# A nanobody against a winged helix-turn-helix domain

A proline in a surface loop marks this site on a winged helix-turn-helix domain-containing protein from Planctomycetia. Beside it lie a methionine, charged helix residues and strands leading into a second loop.

Target sequence: MAKKTATVPCLTSIGETAGAIWRALSKNGPMTMTKLIKDLGEQRDQVMLGLGWLARENKIDIVEDKRSRVVSLT

Starting nanobody: QVQLVESGGALVQPGGSLRLSCAASGFPINTYLSRWYRQAPGKEREWVAGMTPARGRTSYEDSVKGRFTISRDDARNTVYLQMNSLKPEDTAVYYCNVLDDDEYWGQGTQVTVSS

Co-folded model of the target and the binder:
């Protein structure tokens, strides 16, 4: 599933998105997932991959609160 | 119509304390992610503290941990920032912010800590 063809290596692209997410959370504090995606201006699927990268590294916490998902740095 | 009104900003001496208030109208405050930001002259706005909607989980920027406390009074529809052990570098305009699908900002309240 993660072996889709791209013009940029998959790992590099996801890492760059993860870095952008981390910088956004460092600057803005906790964000709803919707606001994070909107501010980054990337496709939702790509942002989800970056979030997964950061979650695997234990760098973020994602809390579901009613209908909102809140992303914050650990 | 949604409004956020901050109050409580003042001039205090180093080591002093202040409590900022952010009164919300037009919506229940506990349905939004609540955040405090600050902006010192000539610097970028920086995040200070946050509180999740219903569960009320708190988070803080490293330089204020242990000194500042965000809290919420749902009955008064108000978010607070208790600031203790204030330092000159805490001097800034403090802004209340709420976020869900929409984002709203207060007008800001000035906190000045004299050296």
């Amino acid at each position: 599933m993660a072996k889709k063809t791209a013009t940029v290596p998959c790992l590099t692209s996801i890492g760059e998105t993860a870095g952008a997410i981390w910088r956004a959370l460092s600057k803005n504090g906790p964000m709803t997932m919707t606001k994070l995606i909107k501010d980054l201006g990337e496709q939702r699927d790509q942002v989800m991959l970056g979030l997964g990268w950061l979650a695997r590294e234990n760098k973020i916490d994602i809390v579901e609160d009613k209908r909102s998902r809140v992303v914050s740095l650990t | 119509q949604v409004q956020l009104v901050e109050s409580g900003g003042a001039l205090v001496q180093p080591g002093g304390s202040l409590r900022l208030s952010c009164a919300a109208s037009g919506f229940p405050i506990n349905t939004y992610l609540s955040r405090w930001y600050r902006q010192a002259p000539g610097k970028e706005r920086e995040w200070v503290a946050g509180m999740t909607p219903a569960r009320g989980r708190t988070s803080y920027e490293d330089s204020v941990k242990g000194r500042f406390t965000i809290s919420r009074d749902d009955a008064r529809n108000t978010v607070y920032l208790q600031m203790n052990s204030l330092k000159p570098e805490d001097t800034a305009v403090y802004y209340c912010n709420v976020l869900d699908d929409d984002e709203y900002w207060g007008q800001g309240t000035q906190v000045t800590v004299s050296s």

Numbering runs sequentially along each chain, with no antibody scheme. All structures and binding outcomes here are computed, not measured. Each round makes swaps in the nanobody and is compared with the running best, initially the starting design.

## The hydrophobic patch and its neighbours

Q: Binder L33 in CDR1 rests on target P30, M31 and V70, and binder L99 in CDR3 on target M31, T32 and K35. Does L33I/L99M leave predicted affinity intact?

A: No, it drops. I33 adds target T32, but M99 loses it, and the salt bridge from binder E103 to target K35 disappears. Side-chain shape may matter as much as hydrophobicity.

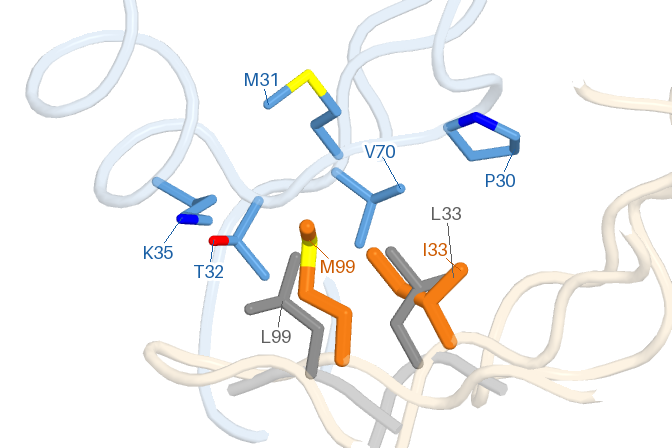
L33I/L99M by target P30, M31, T32, K35 and V70, with old side chains gray, new ones orange and target residues blue. Only one of the repeated predictions is pictured each time, with dashes for its possible hydrogen bonds; the text counts only contacts that most of the models share.

Q: Binder P53 in CDR2 lies against target D65, while binder D100 in CDR3 grazes target T32. What is the verdict on P53R/D100A: tighter, looser or the same?

A: Much looser, by prediction. No reliable complex emerges, so contacts cannot show which swap is responsible.

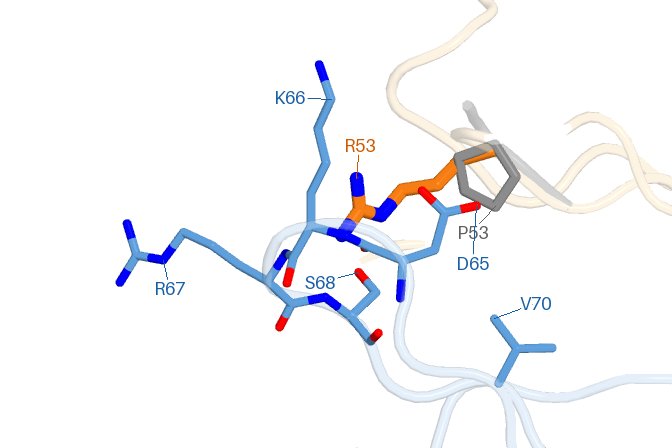
P53R, laid onto the earlier design's pose, near target D65, K66, R67 and S68.

Q: Now pair that arginine with a swap at R57 in CDR2, which brushes target D61 and V63. Is P53R/R57S predicted to be the better binder?

A: No, it is comparable and is not kept. R53 forms a salt bridge with target D65 and a hydrogen bond with S68, while S57 makes no lasting contact. Arginine can evidently fit at 53 in some settings.

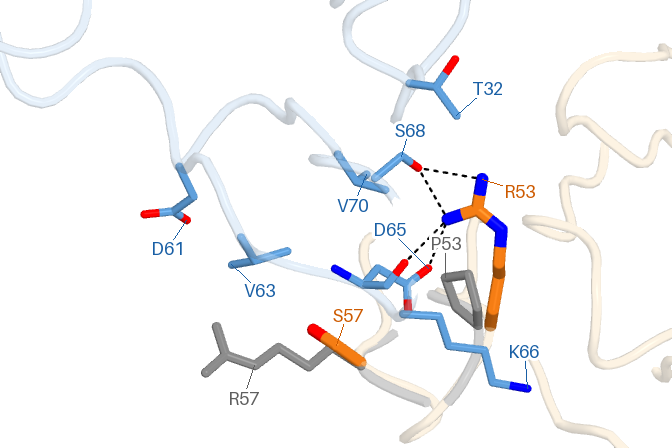
P53R/R57S near target D61, V63, D65, K66 and S68.

Q: Return to the binder leucines over target P30, M31 and K35. Does L33Y/L99Y preserve predicted affinity?

A: No, it falls sharply, and the nanobody finds no convincing placement. The tyrosine rings may be too bulky for this patch.

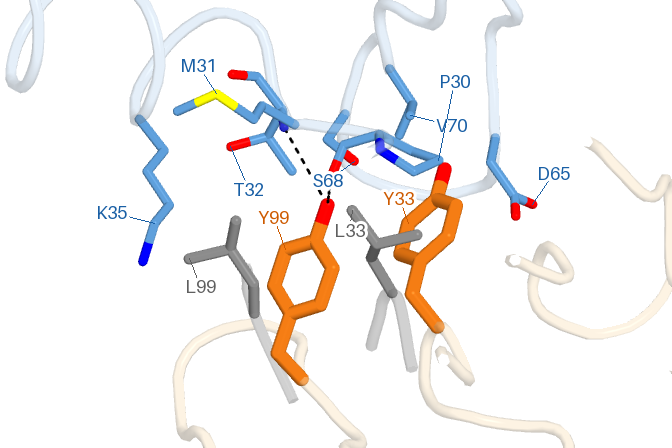
L33Y/L99Y near target P30, M31, T32, K35 and V70.

## CDR2 and the central contacts

Q: In CDR2, T52 skims target D65 and V70, and the backbone of A54 hydrogen-bonds to target D65. Is T52R/A54I tighter, looser or the same?

A: It is predicted far looser, with no dependable binding geometry. Enlarging both residues could crowd the loop's approach to the target.

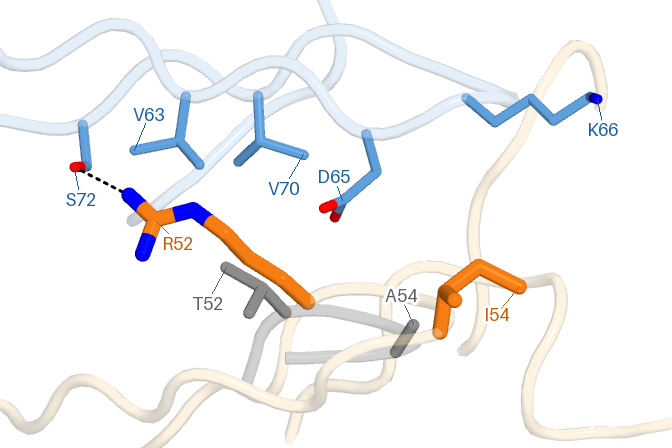
T52R/A54I near target V63, D65, K66 and V70.

Q: Binder L33 covers target P30, M31 and V70, and binder P53 meets target D65. Is L33A/P53R predicted to bind better?

A: No, much worse, and its position is uncertain. Since R53 is tolerated in round 3, suspicion falls on alanine leaving the hydrophobic patch uncovered.

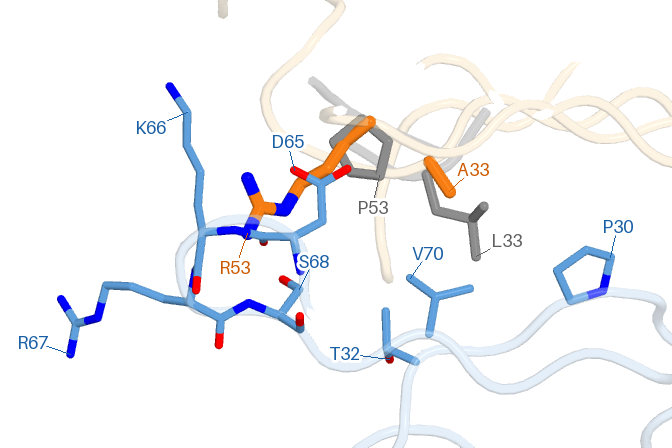
L33A/P53R, laid onto the earlier design's pose, near target P30, D65 and V70.

Q: Binder R35 in CDR1 hydrogen-bonds to the backbone of target P30, and binder L99 leans on target M31, T32 and K35. Does predicted affinity survive R35G/L99V?

A: No, it drops steeply, and no credible complex forms. Glycine has no side chain to supply that bond, and valine has less reach than leucine, so either could contribute.

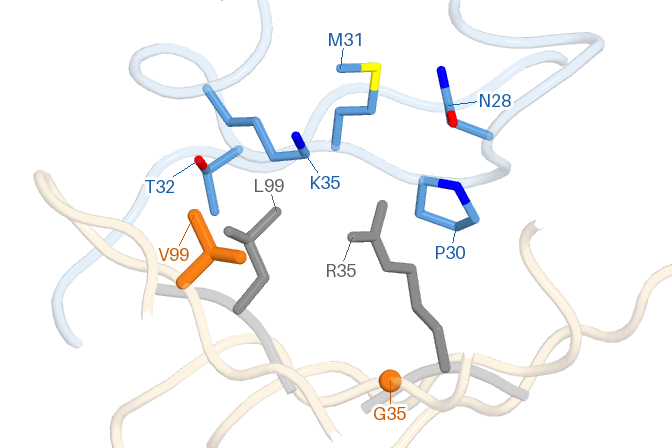
R35G/L99V near target N28, P30, M31, T32 and K35.

Q: Consider binder L33, on target P30, M31 and V70, with binder A54, bonded to target D65. What is your verdict on L33A/A54K?

A: Far looser in the prediction, with no settled arrangement. Lysine might seem to suit a nearby aspartate, but any benefit fails to rescue a variant that also shortens the side chain at 33.

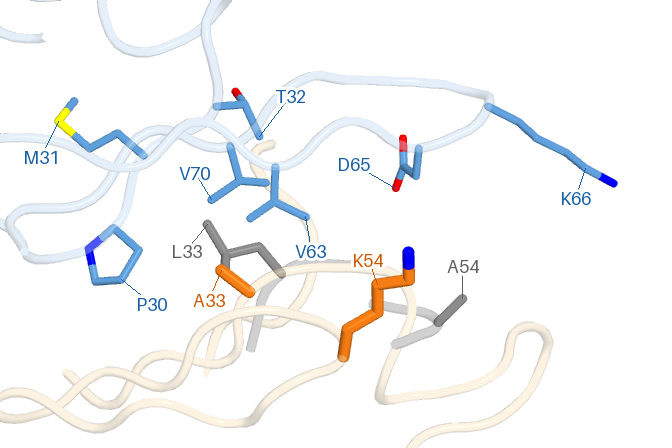
L33A/A54K near target P30, M31, D65 and V70.

Q: Binder A54 holds target D65 through its backbone, and binder R57 only brushes target D61 and V63. Is A54L/R57K the better predicted binder?

A: No, it is comparable, and the starting design stays. L54 trades the hydrogen bond for packing on target D65, and K57 pairs with target D61. The salt bridge from binder E44 to target K27 is lost, so gains and losses may cancel.

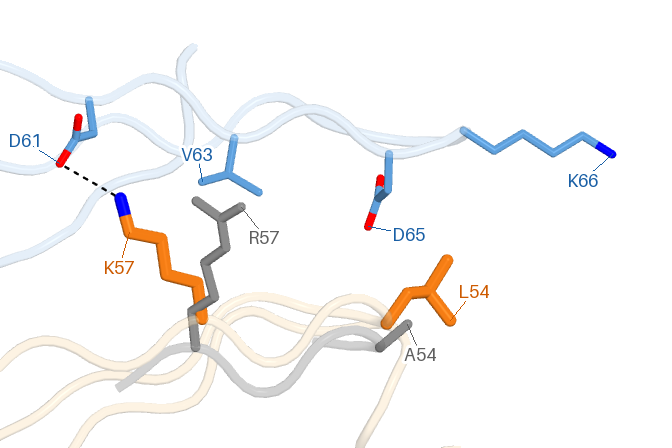
A54L/R57K near target D61, V63, D65 and K66.

Q: Binder P53 and A54 both contact target D65. Does P53R/A54R leave predicted affinity intact?

A: No, it falls a long way, without a trustworthy fit. Target D65 is followed by K66 and R67, which may repel a loop carrying so much positive charge.

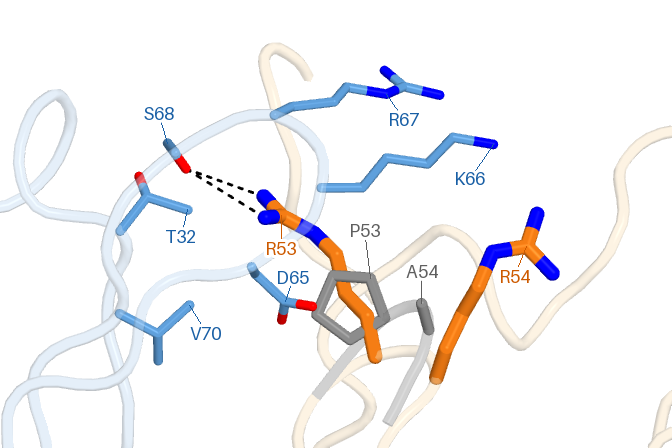
P53R/A54R near target D65, K66, R67 and S68.

## CDR3, CDR1 and the target's loops

Q: Binder R35 bonds to the backbone of target P30, and binder L99 touches target M31, T32 and K35. Is R35S/L99F tighter, looser or the same?

A: Much looser, as modelled, with no clear docking position. Serine is probably too short to replace arginine's bond, and phenylalanine may fit poorly.

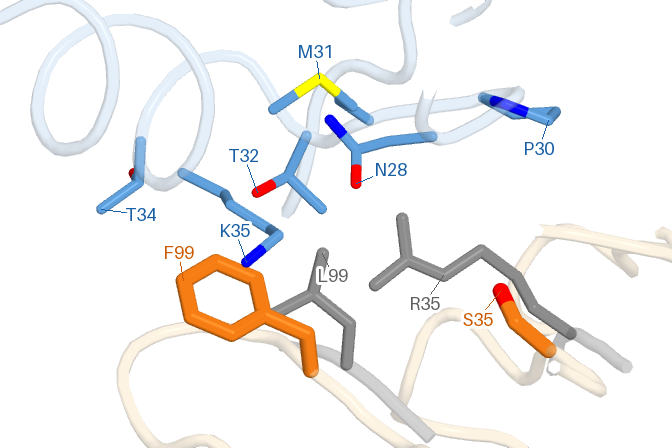
R35S/L99F near target N28, P30, M31, T32 and K35.

Q: Binder R57 lightly touches target D61 and V63, as binder D100 does target T32. Is R57T/D100T predicted to improve binding?

A: No, it is predicted worse. T57 has no stable partner, while T100 gains a backbone hydrogen bond to target T32. These contacts do not explain the decline.

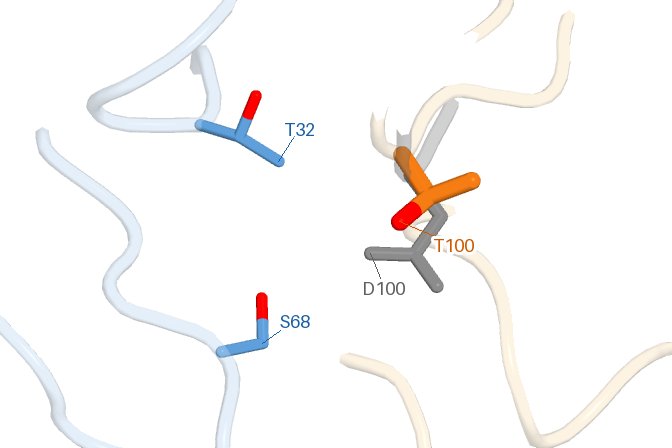
D100T near target T32 and S68.

Q: In CDR3, L99 sits against target M31, T32 and K35, and D100 just reaches target T32. Does L99I/D100T maintain predicted affinity?

A: No, it drops heavily, and the complex becomes uncertain. T100 still allows docking in round 12, which suggests that isoleucine, branching closer to the backbone than leucine, suits position 99 poorly.

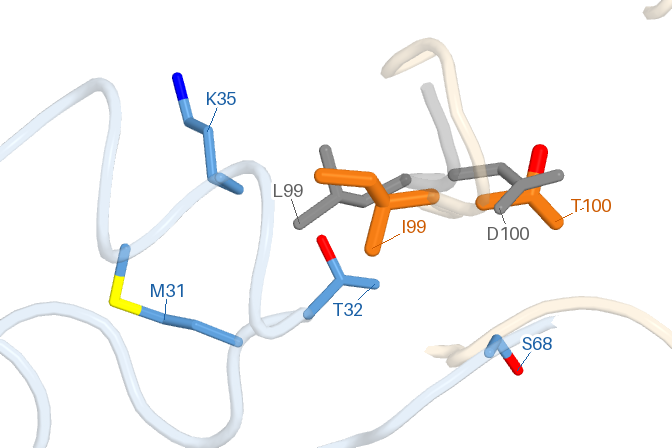
L99I/D100T near target M31, T32, K35 and S68.

Q: Binder P28 in CDR1 has no regular target contact, and the backbone of binder A54 bonds to target D65. What is the verdict on P28T/A54D?

A: Tighter, by prediction, and it becomes the running best. T28 still makes no steady contact, and D54 sits near the like charge of target D65, hardly an obvious advantage. Elsewhere, binder D100 gains a salt bridge to target R67, and binder T52 packs against target V70. The loops may settle differently, but neither swap can be credited alone.

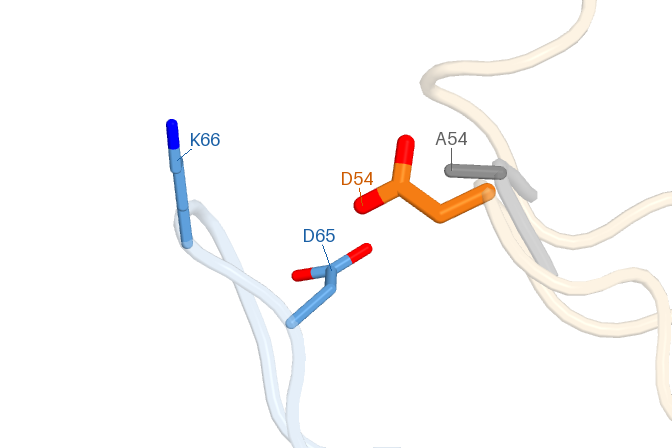
A54D near target D65 and K66.

Q: With P28T/A54D in place, binder L33 covers target P30, M31, T32 and V70, and binder R35 bonds to the backbone of target P30. Is L33I/R35M predicted to bind better?

A: No, far worse, with no reliable placement. I33 permits docking in round 1, so methionine's inability to make arginine's hydrogen bond is the likelier cause.

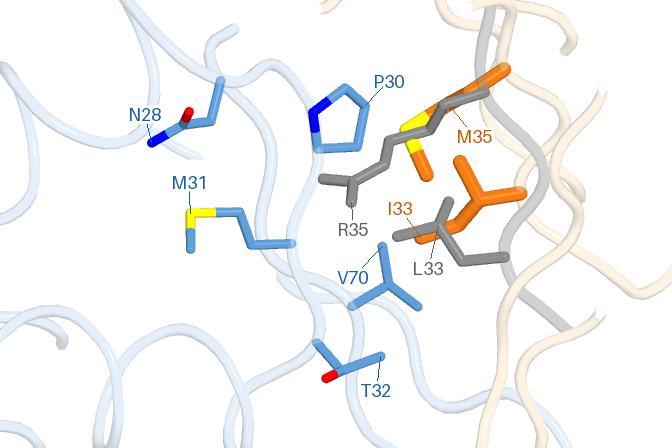
L33I/R35M near target N28, P30, M31, T32 and V70.

## CDR2 and the strand face

Q: Binder T52 now rests on target V63 and V70, while binder P53 skims target D65, S68 and V70. Does T52S/P53R leave predicted affinity intact?

A: No, it drops greatly. S52 loses its hold, and R53 forms a salt bridge with target D65 but also approaches the positive R67. Lost packing and repulsion plausibly outweigh the new bridge.

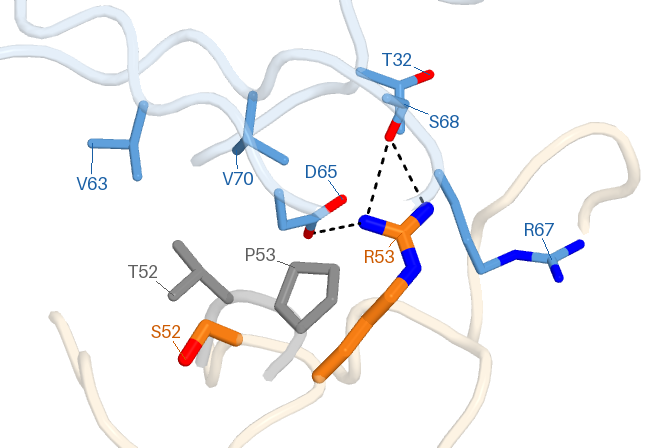
T52S/P53R near target V63, D65, R67, S68 and V70.

Q: Binder D54 lies close to target D65, and binder L99 presses on target T32 and K35. Is D54A/L99S tighter, looser or the same?

A: It is predicted much looser. Restoring alanine removes the like-charge pairing, but S99 scarcely reaches target T32 and K35. New polar contacts, including binder D102 with target K38, apparently cannot compensate.

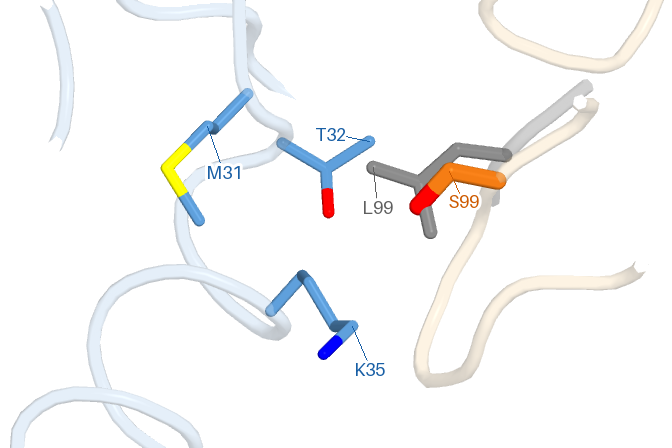
L99S near target M31, T32 and K35.

Q: In CDR2, P53 grazes target D65, S68 and V70, and S59 grazes target P30. Is P53S/S59L the better predicted binder?

A: Yes, and it becomes the running best. S53 hydrogen-bonds to target D65 through both backbone and side chain, and the backbone of binder D54 joins in. L59 packs against target P30 and S72. Serine offers hydrogen-bond donors that proline lacks, and leucine adds nonpolar surface, so both may help.

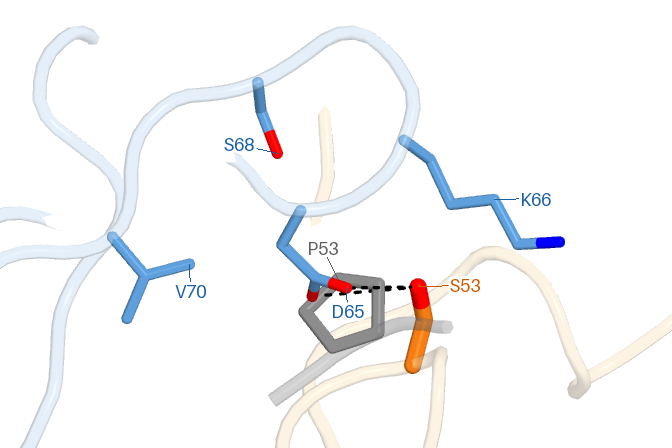
P53S near target D65, K66, S68 and V70.

Q: Binder S53 now hydrogen-bonds to target D65, and binder L59 lies on target P30 and S72. Does S53Y/L59F keep predicted affinity intact?

A: No, it drops. F59 keeps leucine's partners, and Y53 packs against target D65 and K66. However, target D65 loses its bonds from the side chain at 53 and the backbone of binder D54, which probably contributes.

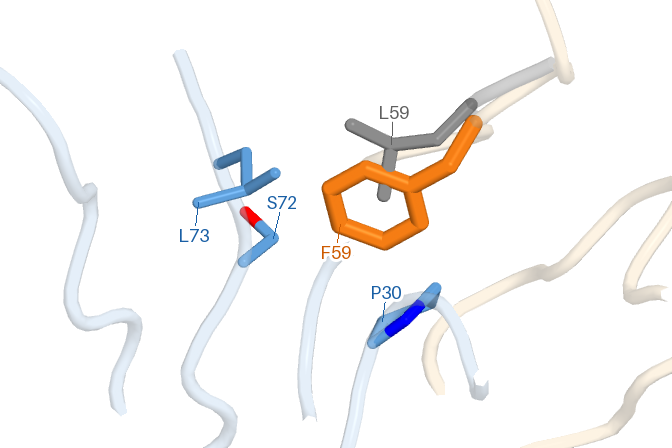
L59F near target P30, S72 and L73.

## The whole interface

The overall best comes from round 18 and carries P28T/P53S/A54D/S59L. It is predicted to bind far better than the start, with moderate confidence in the modelled interface.

Final nanobody: QVQLVESGGALVQPGGSLRLSCAASGFTINTYLSRWYRQAPGKEREWVAGMTSDRGRTLYEDSVKGRFTISRDDARNTVYLQMNSLKPEDTAVYYCNVLDDDEYWGQGTQVTVSS

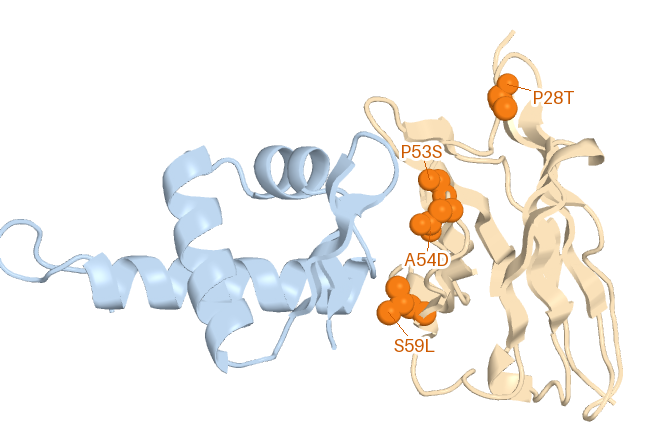
The final complex, with the target pale blue, the binder pale orange and side chains that differ from the start as orange spheres.

The predictions favor nonpolar cover around target P30, supplied by binder L33, W47 and L59, with binder R35 bonding to the proline's backbone and binder L99 against target T32 and K35. Every variant that replaces binder L33, R35 or L99 fares worse, although each involves a second swap.

At target D65, they favor compact, polar CDR2 residues: T52 for packing, S53 for hydrogen bonds and D54 contributing through its backbone. Around this centre, binder Y37 hydrogen-bonds to target N28, and complementary charges pair binder E44 with target K27, binder R57 with target D61, binder D100 and D101 with target R67, and binder E103 with target K35.

They argue against shrinking or aromatizing the leucines at 33 and 99, giving up the arginine at 35, or piling positive charge into CDR2 beside target K66 and R67.